Q: The target is a PqqD family lasso peptide biosynthesis chaperone from Desulfobacteraceae: MILDTKVTRSDEVLTSEVDGEVVMMSIDAGTYSGLDAIGSKIWELLEKPITVSEICDIMMSRYDVERDVCEKDVLSFLEDLASDNTIRIVDADR

The starting binder is a nanobody: QVQLQESGGGLVQAGGSLRLSCAASGSVIADNPVGWYRQAPGKQREFVAISSDDTTNYAGSVKGRFTISRDNAKNTVYLQMNSLEPEDTAVYYCNVRRPGMIYWGQGTQVTVSA

Here is the predicted structure of the unmutated complex.
């Protein structure tokens, strides 16, 4: 996954909300996880297709973080979600 | 996918000791904050201990009695619990924090009898 990669939520994600934090359960993997406040903000952005670079731009506008740290953290988060089929990659040249 | 499995819980008399283990899939323990939480019946889950980088922090009620540690080579986190009291009775959960994510184990029961 690279900065120009476009991603969005998968259609088959089971989520709920507890005290403003998103709780996720993967039916296929049987895993249980939650999003923290930052992950929940990124999850909101994933409602529509968006690039990794655009997510980083938005997050840096709200948080005092260096670009390389933001990119690393956003990529790590998105790779975690992708590995569990919670998000999907949207092809630019379909 | 990150999976966590706690072990080492059981029944112990007050004043005794237990060591909990939390084994993780993959190499996630070395680079990420790890913690222990507990939940007694009818209560909310509460913080016990966290290890982040070179620092550790403990809840006031367990400070001096509990010690969190890691073995990065075994991808495992430990909670050494000494001088146990009946009030420490709970299901103990480990977690691993990754950017934007919190992964939880299934929990292990600790019961401290008077």
């Amino acid at each position: 996954m690279i900065l120009d990669t476009k991603v969005t939520r998968s259609d088959e994600v089971l989520t709920s909300e507890v005290d403003g934090e998103v709780v996720m359960m993967s039916i296929d993997a049987g895993t249980y996880s939650g999003l923290d406040a930052i992950g929940s903000k990124i999850w909101e952005l994933l409602e529509k297709p968006i690039t990794v670079s655009e997510i980083c731009d938005i997050m840096m506008s709200r948080y005092d973080v260096e670009r390389d740290v933001c990119e690393k953290d956003v990529l790590s988060f998105l790779e975690d979600l992708a590995s569990d089929n919670t998000i999907r990659i949207v092809d630019a040249d379909r | 996918q990150v999976q966590l499995q706690e072990s080492g819980g059981g029944l112990v008399q007050a004043g005794g000791s237990l060591r909990l283990s939390c084994a993780a899939s993959g190499s996630v323990i070395a680079d990420n904050p790890v913690g222990w939480y507990r939940q007694a019946p009818g209560k909310q889950r509460e913080f016990v201990a966290i290890s982040s980088d070179d620092t550790t922090n403990y809840a006031g009620s367990v400070k001096g009695r509990f010690t969190i540690s890691r073995d990065n080579a075994k991808n495992t986190v430990y909670l050494q619990m000494n001088s146990l009291e009946p009030e420490d009775t709970a299901v103990y959960y480990c977690n691993v924090r990754r950017p934007g994510m919190i992964y939880w184990g299934q929990g292990t029961q600790v019961t401290v009898s008077a």

Where do they meet?

A: The site spans a target strand, around Tyr32 to Leu35, and helices bearing Ile38 to Ile42 and Asp73 to Asp84. All structures and effects on binding here are computed, not measured.

The nanobody, numbered sequentially, relies mainly on CDR3. Its Arg98 forms a salt bridge with target Asp80 and a hydrogen bond with Ser76, while its Pro99 rests against Asp73 and Ser76. Binder Gly100 and Ile102 make backbone hydrogen bonds with target Asp36 and Gly34, respectively. Binder Met101 touches target Leu35, Phe77 and Leu81, and binder Tyr103 lies against Ser33 and hydrogen-bonds to Asp80.

Q: What does G100I do?

A: It ranks far worse than the starting design, our baseline. Glycine bonds to the backbone of target Asp36, but with isoleucine the binder cannot be placed reliably. A side chain that branches right beside the backbone may fit poorly here.

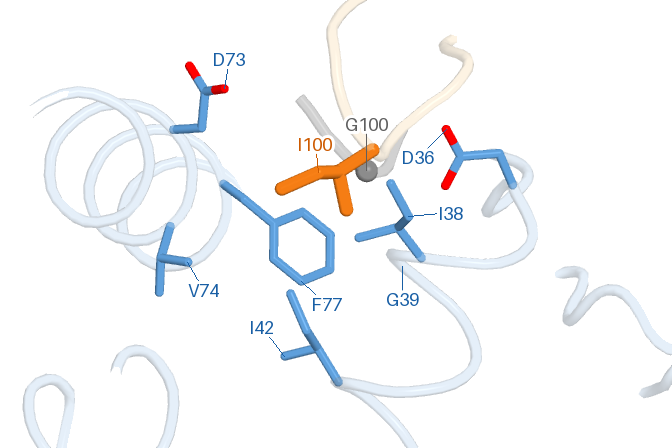
G100I near target Asp36, Ile38 and Phe77, with the old side chain gray, the new one orange and target residues blue. Dashes in these pictures mark polar contacts in a single prediction; the description keeps to bonds found in a majority of the models.

Q: And M101I, in the middle of CDR3?

A: This variant ranks better and becomes the baseline. Isoleucine keeps target Leu35 and Phe77, gives up Leu81, and adds Ser33 and Asp80. Its compact, less flexible shape plausibly suits the hydrophobic gap between strand and helix. Other contacts shift too: binder Tyr103 now hydrogen-bonds to target Asp84 instead of Asp80, framework Gln1 moves from target Asp84 to Ala29 and Ser83, and framework Gln3 bonds to Ala29.

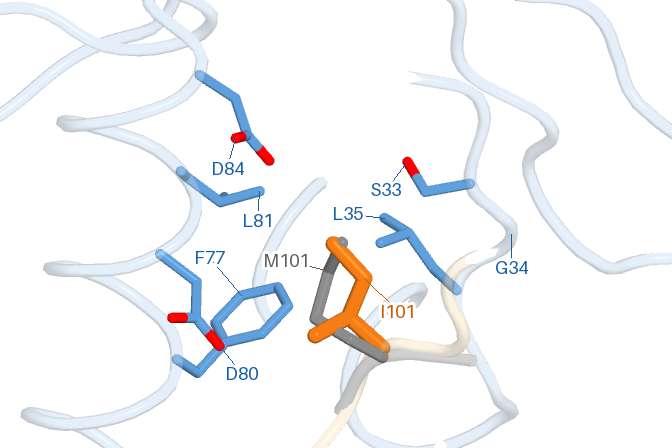
M101I among target Ser33, Leu35, Phe77, Asp80 and Leu81.

Q: How does Y103H compare?

A: It ranks about level, so tyrosine stays. Histidine gives up target Asp84 but hydrogen-bonds to Ser33 and Asp80 while still lying against Asp80. One polar ring seems able to stand in for another.

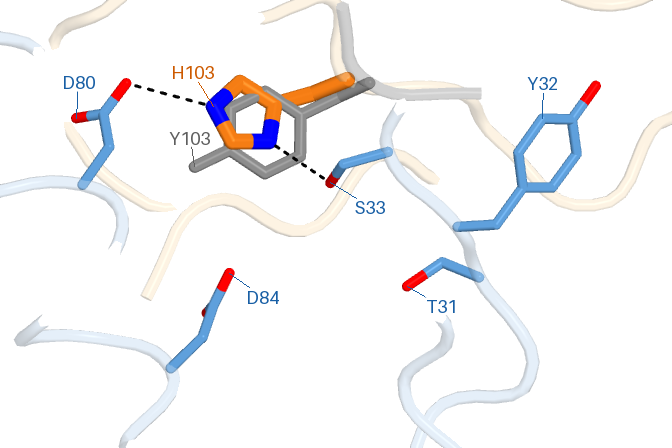
Y103H beside target Ser33, Asp80 and Asp84.

Q: What about R97Q, earlier in the loop?

A: The ranking is essentially unchanged, and the substitution is not kept. Neither arginine nor glutamine holds a lasting contact with the target, which probably explains why removing this charge matters little.

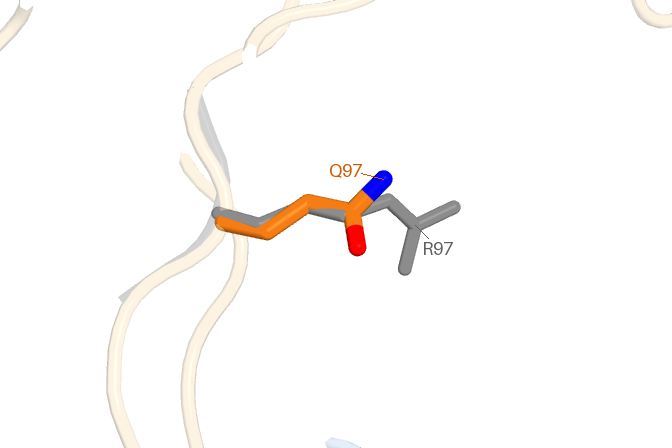
R97Q, with no target residue close enough to be drawn.

Q: And R98L, next door?

A: That is far inferior by the score. Leucine can supply neither the salt bridge to target Asp80 nor the hydrogen bond to Ser76, and the predicted binding arrangement becomes uncertain. Those polar links likely anchor the loop to the helix.

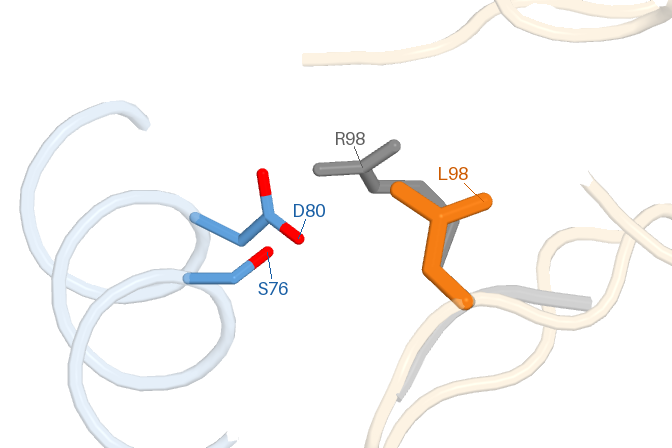
R98L beside target Ser76 and Asp80.

Q: What happens with I101R?

A: It ranks far worse. Arginine still touches target Ser33, Leu35 and Phe77, and adds a salt bridge with Asp84 and hydrogen bonds to Ser33, Thr86 and the Asp80 backbone. However, binder Tyr103 loses Asp84, and binder Arg98 no longer lies snugly against Asp80. Threading a charge through a hydrophobic patch and disturbing its neighbours may cost more than the new bonds return.

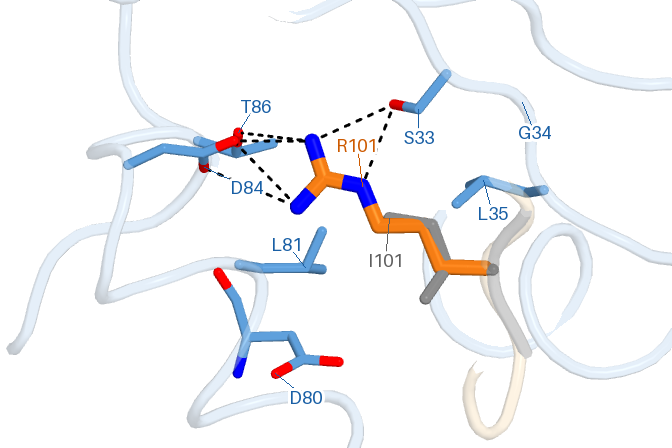
I101R among target Ser33, Leu35, Asp80, Asp84 and Thr86.

Q: How does P99F fare?

A: It ranks worse. Proline touches target Asp73, whereas phenylalanine also reaches Ile38, Ile42 and Phe77. Meanwhile the binder's Gln1 and Gln3 lose their contacts with target Ala29 and Ser83. Proline restricts the backbone, and the extra hydrophobic contact may not repay the loss of that restraint.

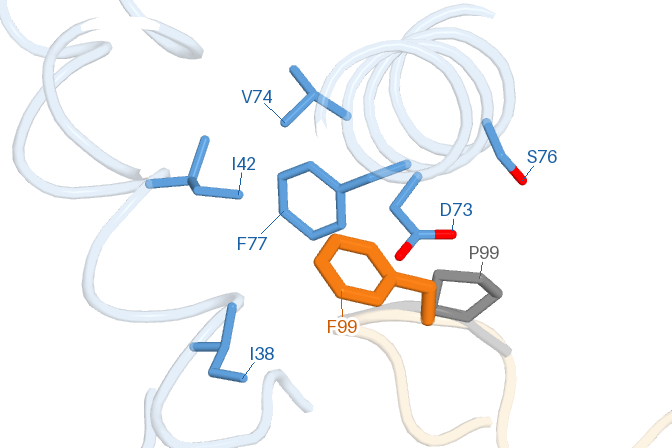
P99F near target Ile38, Ile42, Asp73 and Phe77.

Q: What does Y103R give?

A: A far inferior variant by the score. Arginine forms salt bridges with target Asp80 and Asp84 and hydrogen-bonds to Ser33, but tyrosine's close fit against those residues is gone. Since histidine is tolerated, a ring seems to matter more here than a complementary charge.

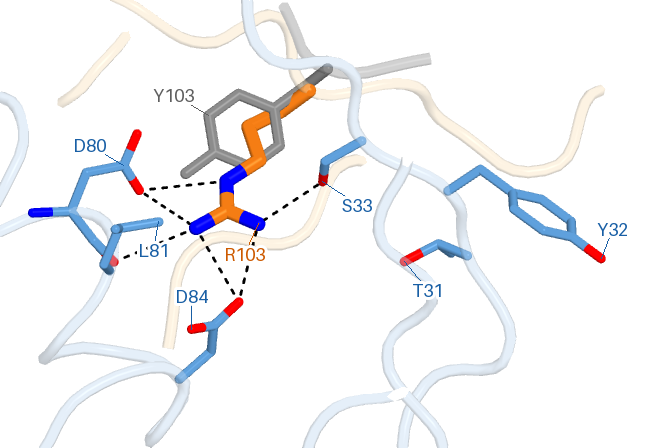
Y103R beside target Ser33, Asp80 and Asp84.

Q: And P99Y?

A: This ranks far below the baseline. Proline's contact with target Asp73 gives way to a complex too uncertain to interpret. Losing the backbone restraint may again hurt, though the contacts cannot say why tyrosine does worse than phenylalanine.

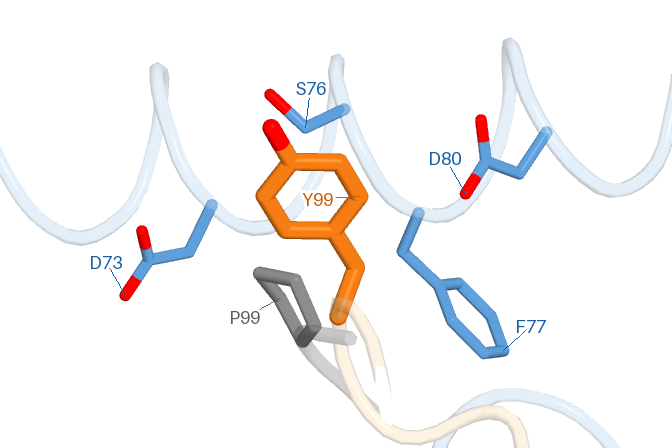
P99Y near target Asp73, Ser76, Phe77 and Asp80.

Q: Where does Y103S land?

A: It also ranks far worse. Serine only grazes target Ser33 and loses tyrosine's contacts with Asp80 and Asp84. Binder Arg98 loses its bond to target Ser76, and the binder's N-terminus leaves Ala29. A hydroxyl without the ring is apparently too short to span strand and helix.

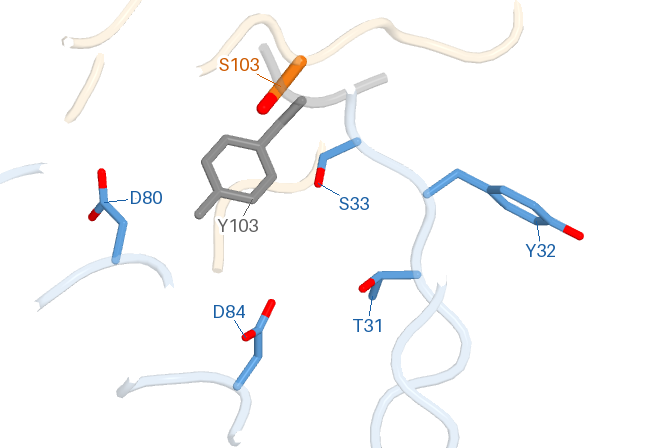
Y103S near target Ser33, Asp80 and Asp84.

Q: What is the effect of G100S?

A: The variant is inferior by the score. Serine keeps the backbone bond to target Asp36, adds another hydrogen bond to it and touches Phe77, while binder Gln1 loses its bond to Ser83. The contacts do not clearly explain the drop. Perhaps a small polar group gains too little in largely hydrophobic surroundings.

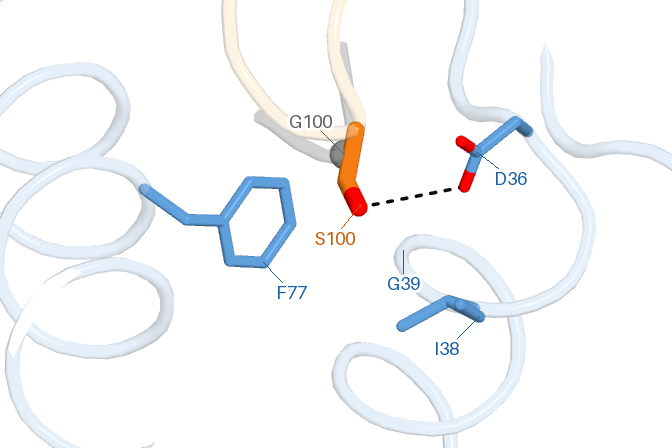
G100S near target Asp36, Ile38, Gly39 and Phe77.

Q: How about I102F?

A: It ranks about the same and is not adopted. The backbone bond to target Gly34 persists and the ring gains contact with Asp36, while binder Gln1 and Gln3 let go of target Ala29 and Ser83. Those framework contacts therefore look dispensable, or else the new contact offsets them.

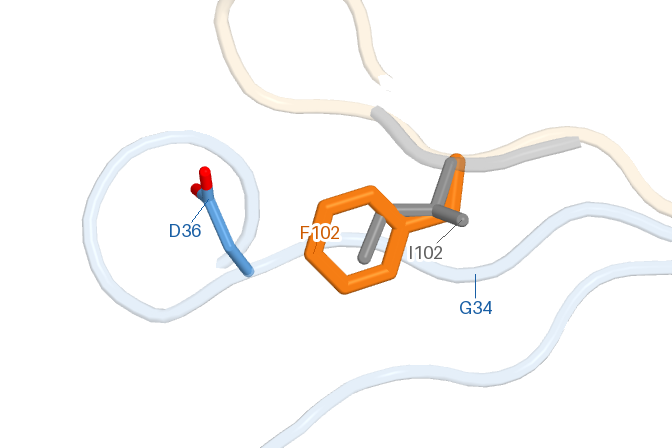
I102F beside target Gly34 and Asp36.

Q: And I102V?

A: Again the ranking hardly moves, so the baseline stands. Valine keeps the backbone bond to target Gly34, and only binder Gln1's bond to Ser83 goes. Side-chain size seems unimportant at a position that engages through its main chain.

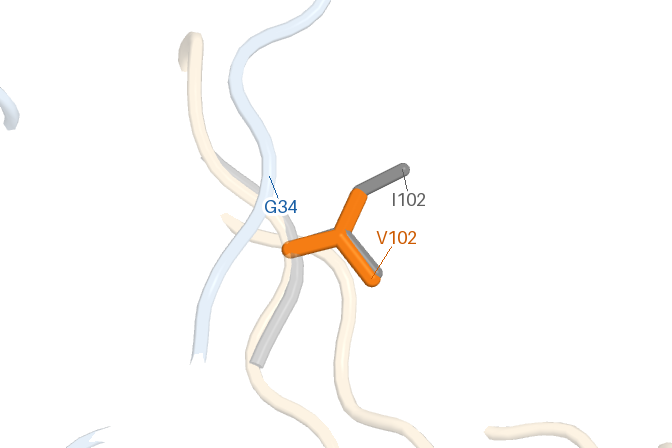
I102V beside target Gly34.

Q: What comes of R98A?

A: It ranks far worse. Alanine drops the links to target Ser76 and Asp80, and no dependable arrangement is predicted. With both leucine and alanine faring badly, the likely cause is the loss of arginine's long, charged side chain.

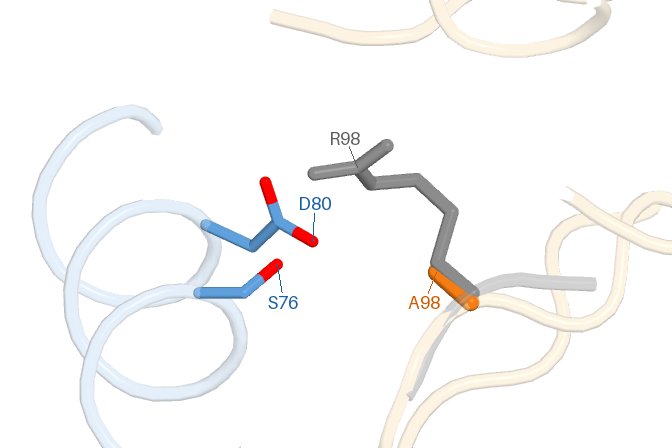
R98A near target Ser76 and Asp80.

Q: What about I101W?

A: By the score it is far inferior. Isoleucine nestles against target Ser33, Leu35, Phe77 and Asp80, but tryptophan leaves the binder's placement in doubt. Its double ring is probably too bulky for that space.

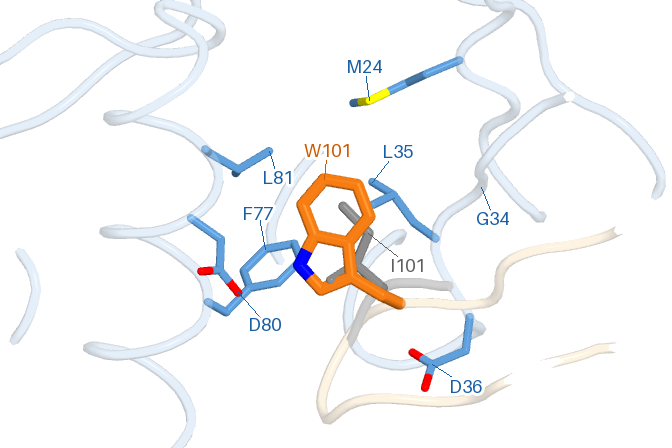
I101W among target Leu35, Phe77, Asp80 and Leu81.

Q: And I101L?

A: Leucine ranks worse. It keeps target Leu35, Phe77 and Asp80 but trades Ser33 for Leu81, and binder Tyr103 fits less closely against Asp84. Methionine also reaches Leu81 without Ser33, which suggests that shape matters as well as hydrophobicity, with isoleucine's early branch better matching the strand side.

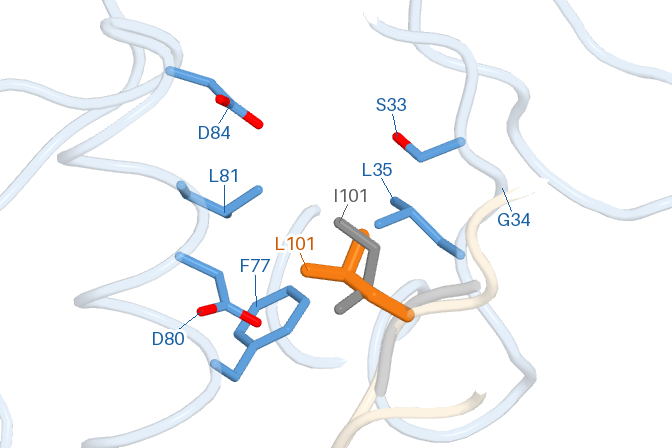
I101L among target Ser33, Leu35, Phe77 and Leu81.

Q: How does P99V do?

A: It ranks far worse. Valine touches target Asp73 just as proline does, and binder Ile101 gains Leu81, but binder Arg98 loses its bond to Ser76 and its close fit against Asp80. Every replacement here falls short, consistent with proline holding the loop in a useful shape.

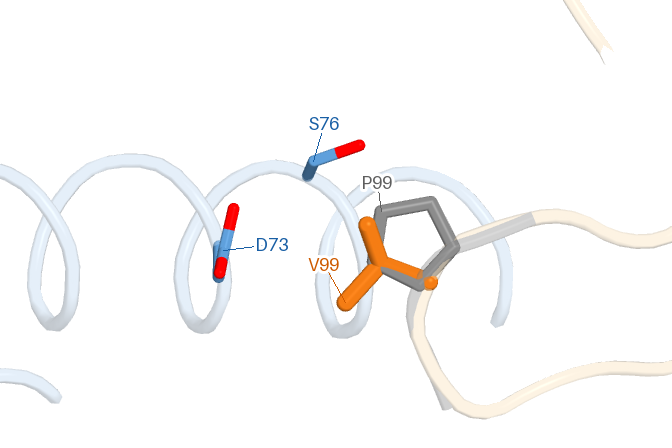
P99V beside target Asp73 and Ser76.

Q: What does G100Y do?

A: It is superior by the score and joins M101I in the baseline. Tyrosine retains glycine's backbone bond to target Asp36 and adds contacts with Ile38, Gly39, Ile42, Asp73, Val74 and Phe77. It appears to fill a mostly hydrophobic pocket between the helices. Serine is too small for that, and isoleucine presumably has the wrong shape.

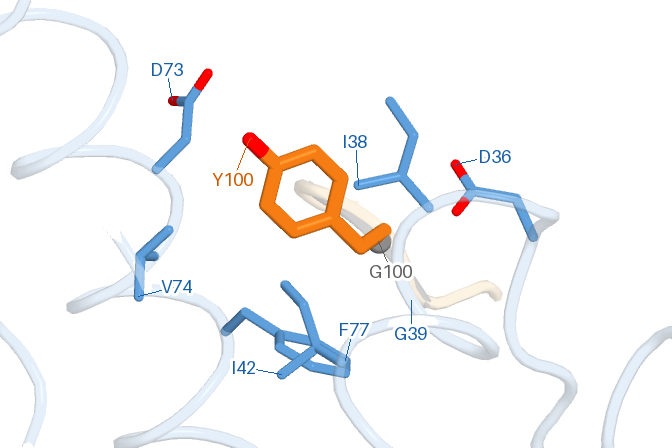
G100Y among target Asp36, Ile38, Gly39, Ile42, Asp73, Val74 and Phe77.

Q: And I102T?

A: This ranks better and is carried forward. The backbone bond to target Gly34 is unchanged, binder Gln3 settles against target Ala29, and binder Trp104 loses contact with Ser33. These shifts do not clearly account for the gain. Threonine keeps isoleucine's early branch but is more polar, which may suit a side chain that seems to face solvent.

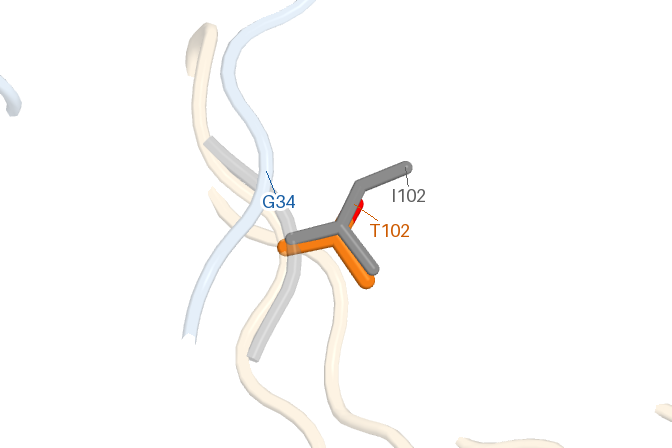
I102T beside target Gly34.

Q: Which design is best overall?

A: The one carrying G100Y+M101I+I102T, which ranks far better than the start and has a confidently predicted interface: QVQLQESGGGLVQAGGSLRLSCAASGSVIADNPVGWYRQAPGKQREFVAISSDDTTNYAGSVKGRFTISRDNAKNTVYLQMNSLEPEDTAVYYCNVRRPYITYWGQGTQVTVSA

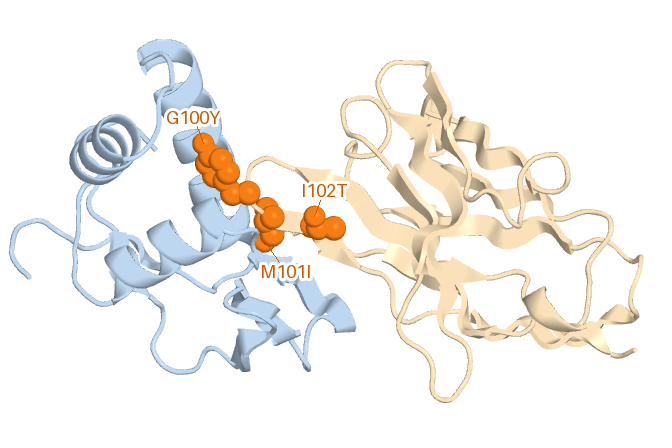
The final complex, with the target pale blue, the binder pale orange and the side chains that differ from the start as orange spheres.

Q: So what does this target want from a binder?

A: The predictions favor a CDR3 that pairs its backbone with the target's strand edge and sets side chains against the helices. Binder residues 100, 102 and 104 bond through their backbones to target Asp36, Gly34 and Tyr32, with framework contacts at the margins.

On the binder, they favor arginine at 98 for target Ser76 and Asp80, proline at 99, tyrosine at 100 for the pocket between the helices, and isoleucine at 101 against target Leu35 and Phe77. Position 103 suits a polar ring, either tyrosine or histidine. Position 102 is tolerant, with threonine ranking best, and 97 accepts glutamine.

They disfavor removing the binder's Arg98 or Pro99, placing isoleucine or serine at 100, putting bulk or charge at 101, and losing the ring at 103. Added salt bridges to the target's aspartates do not appear to make up for a poorer fit.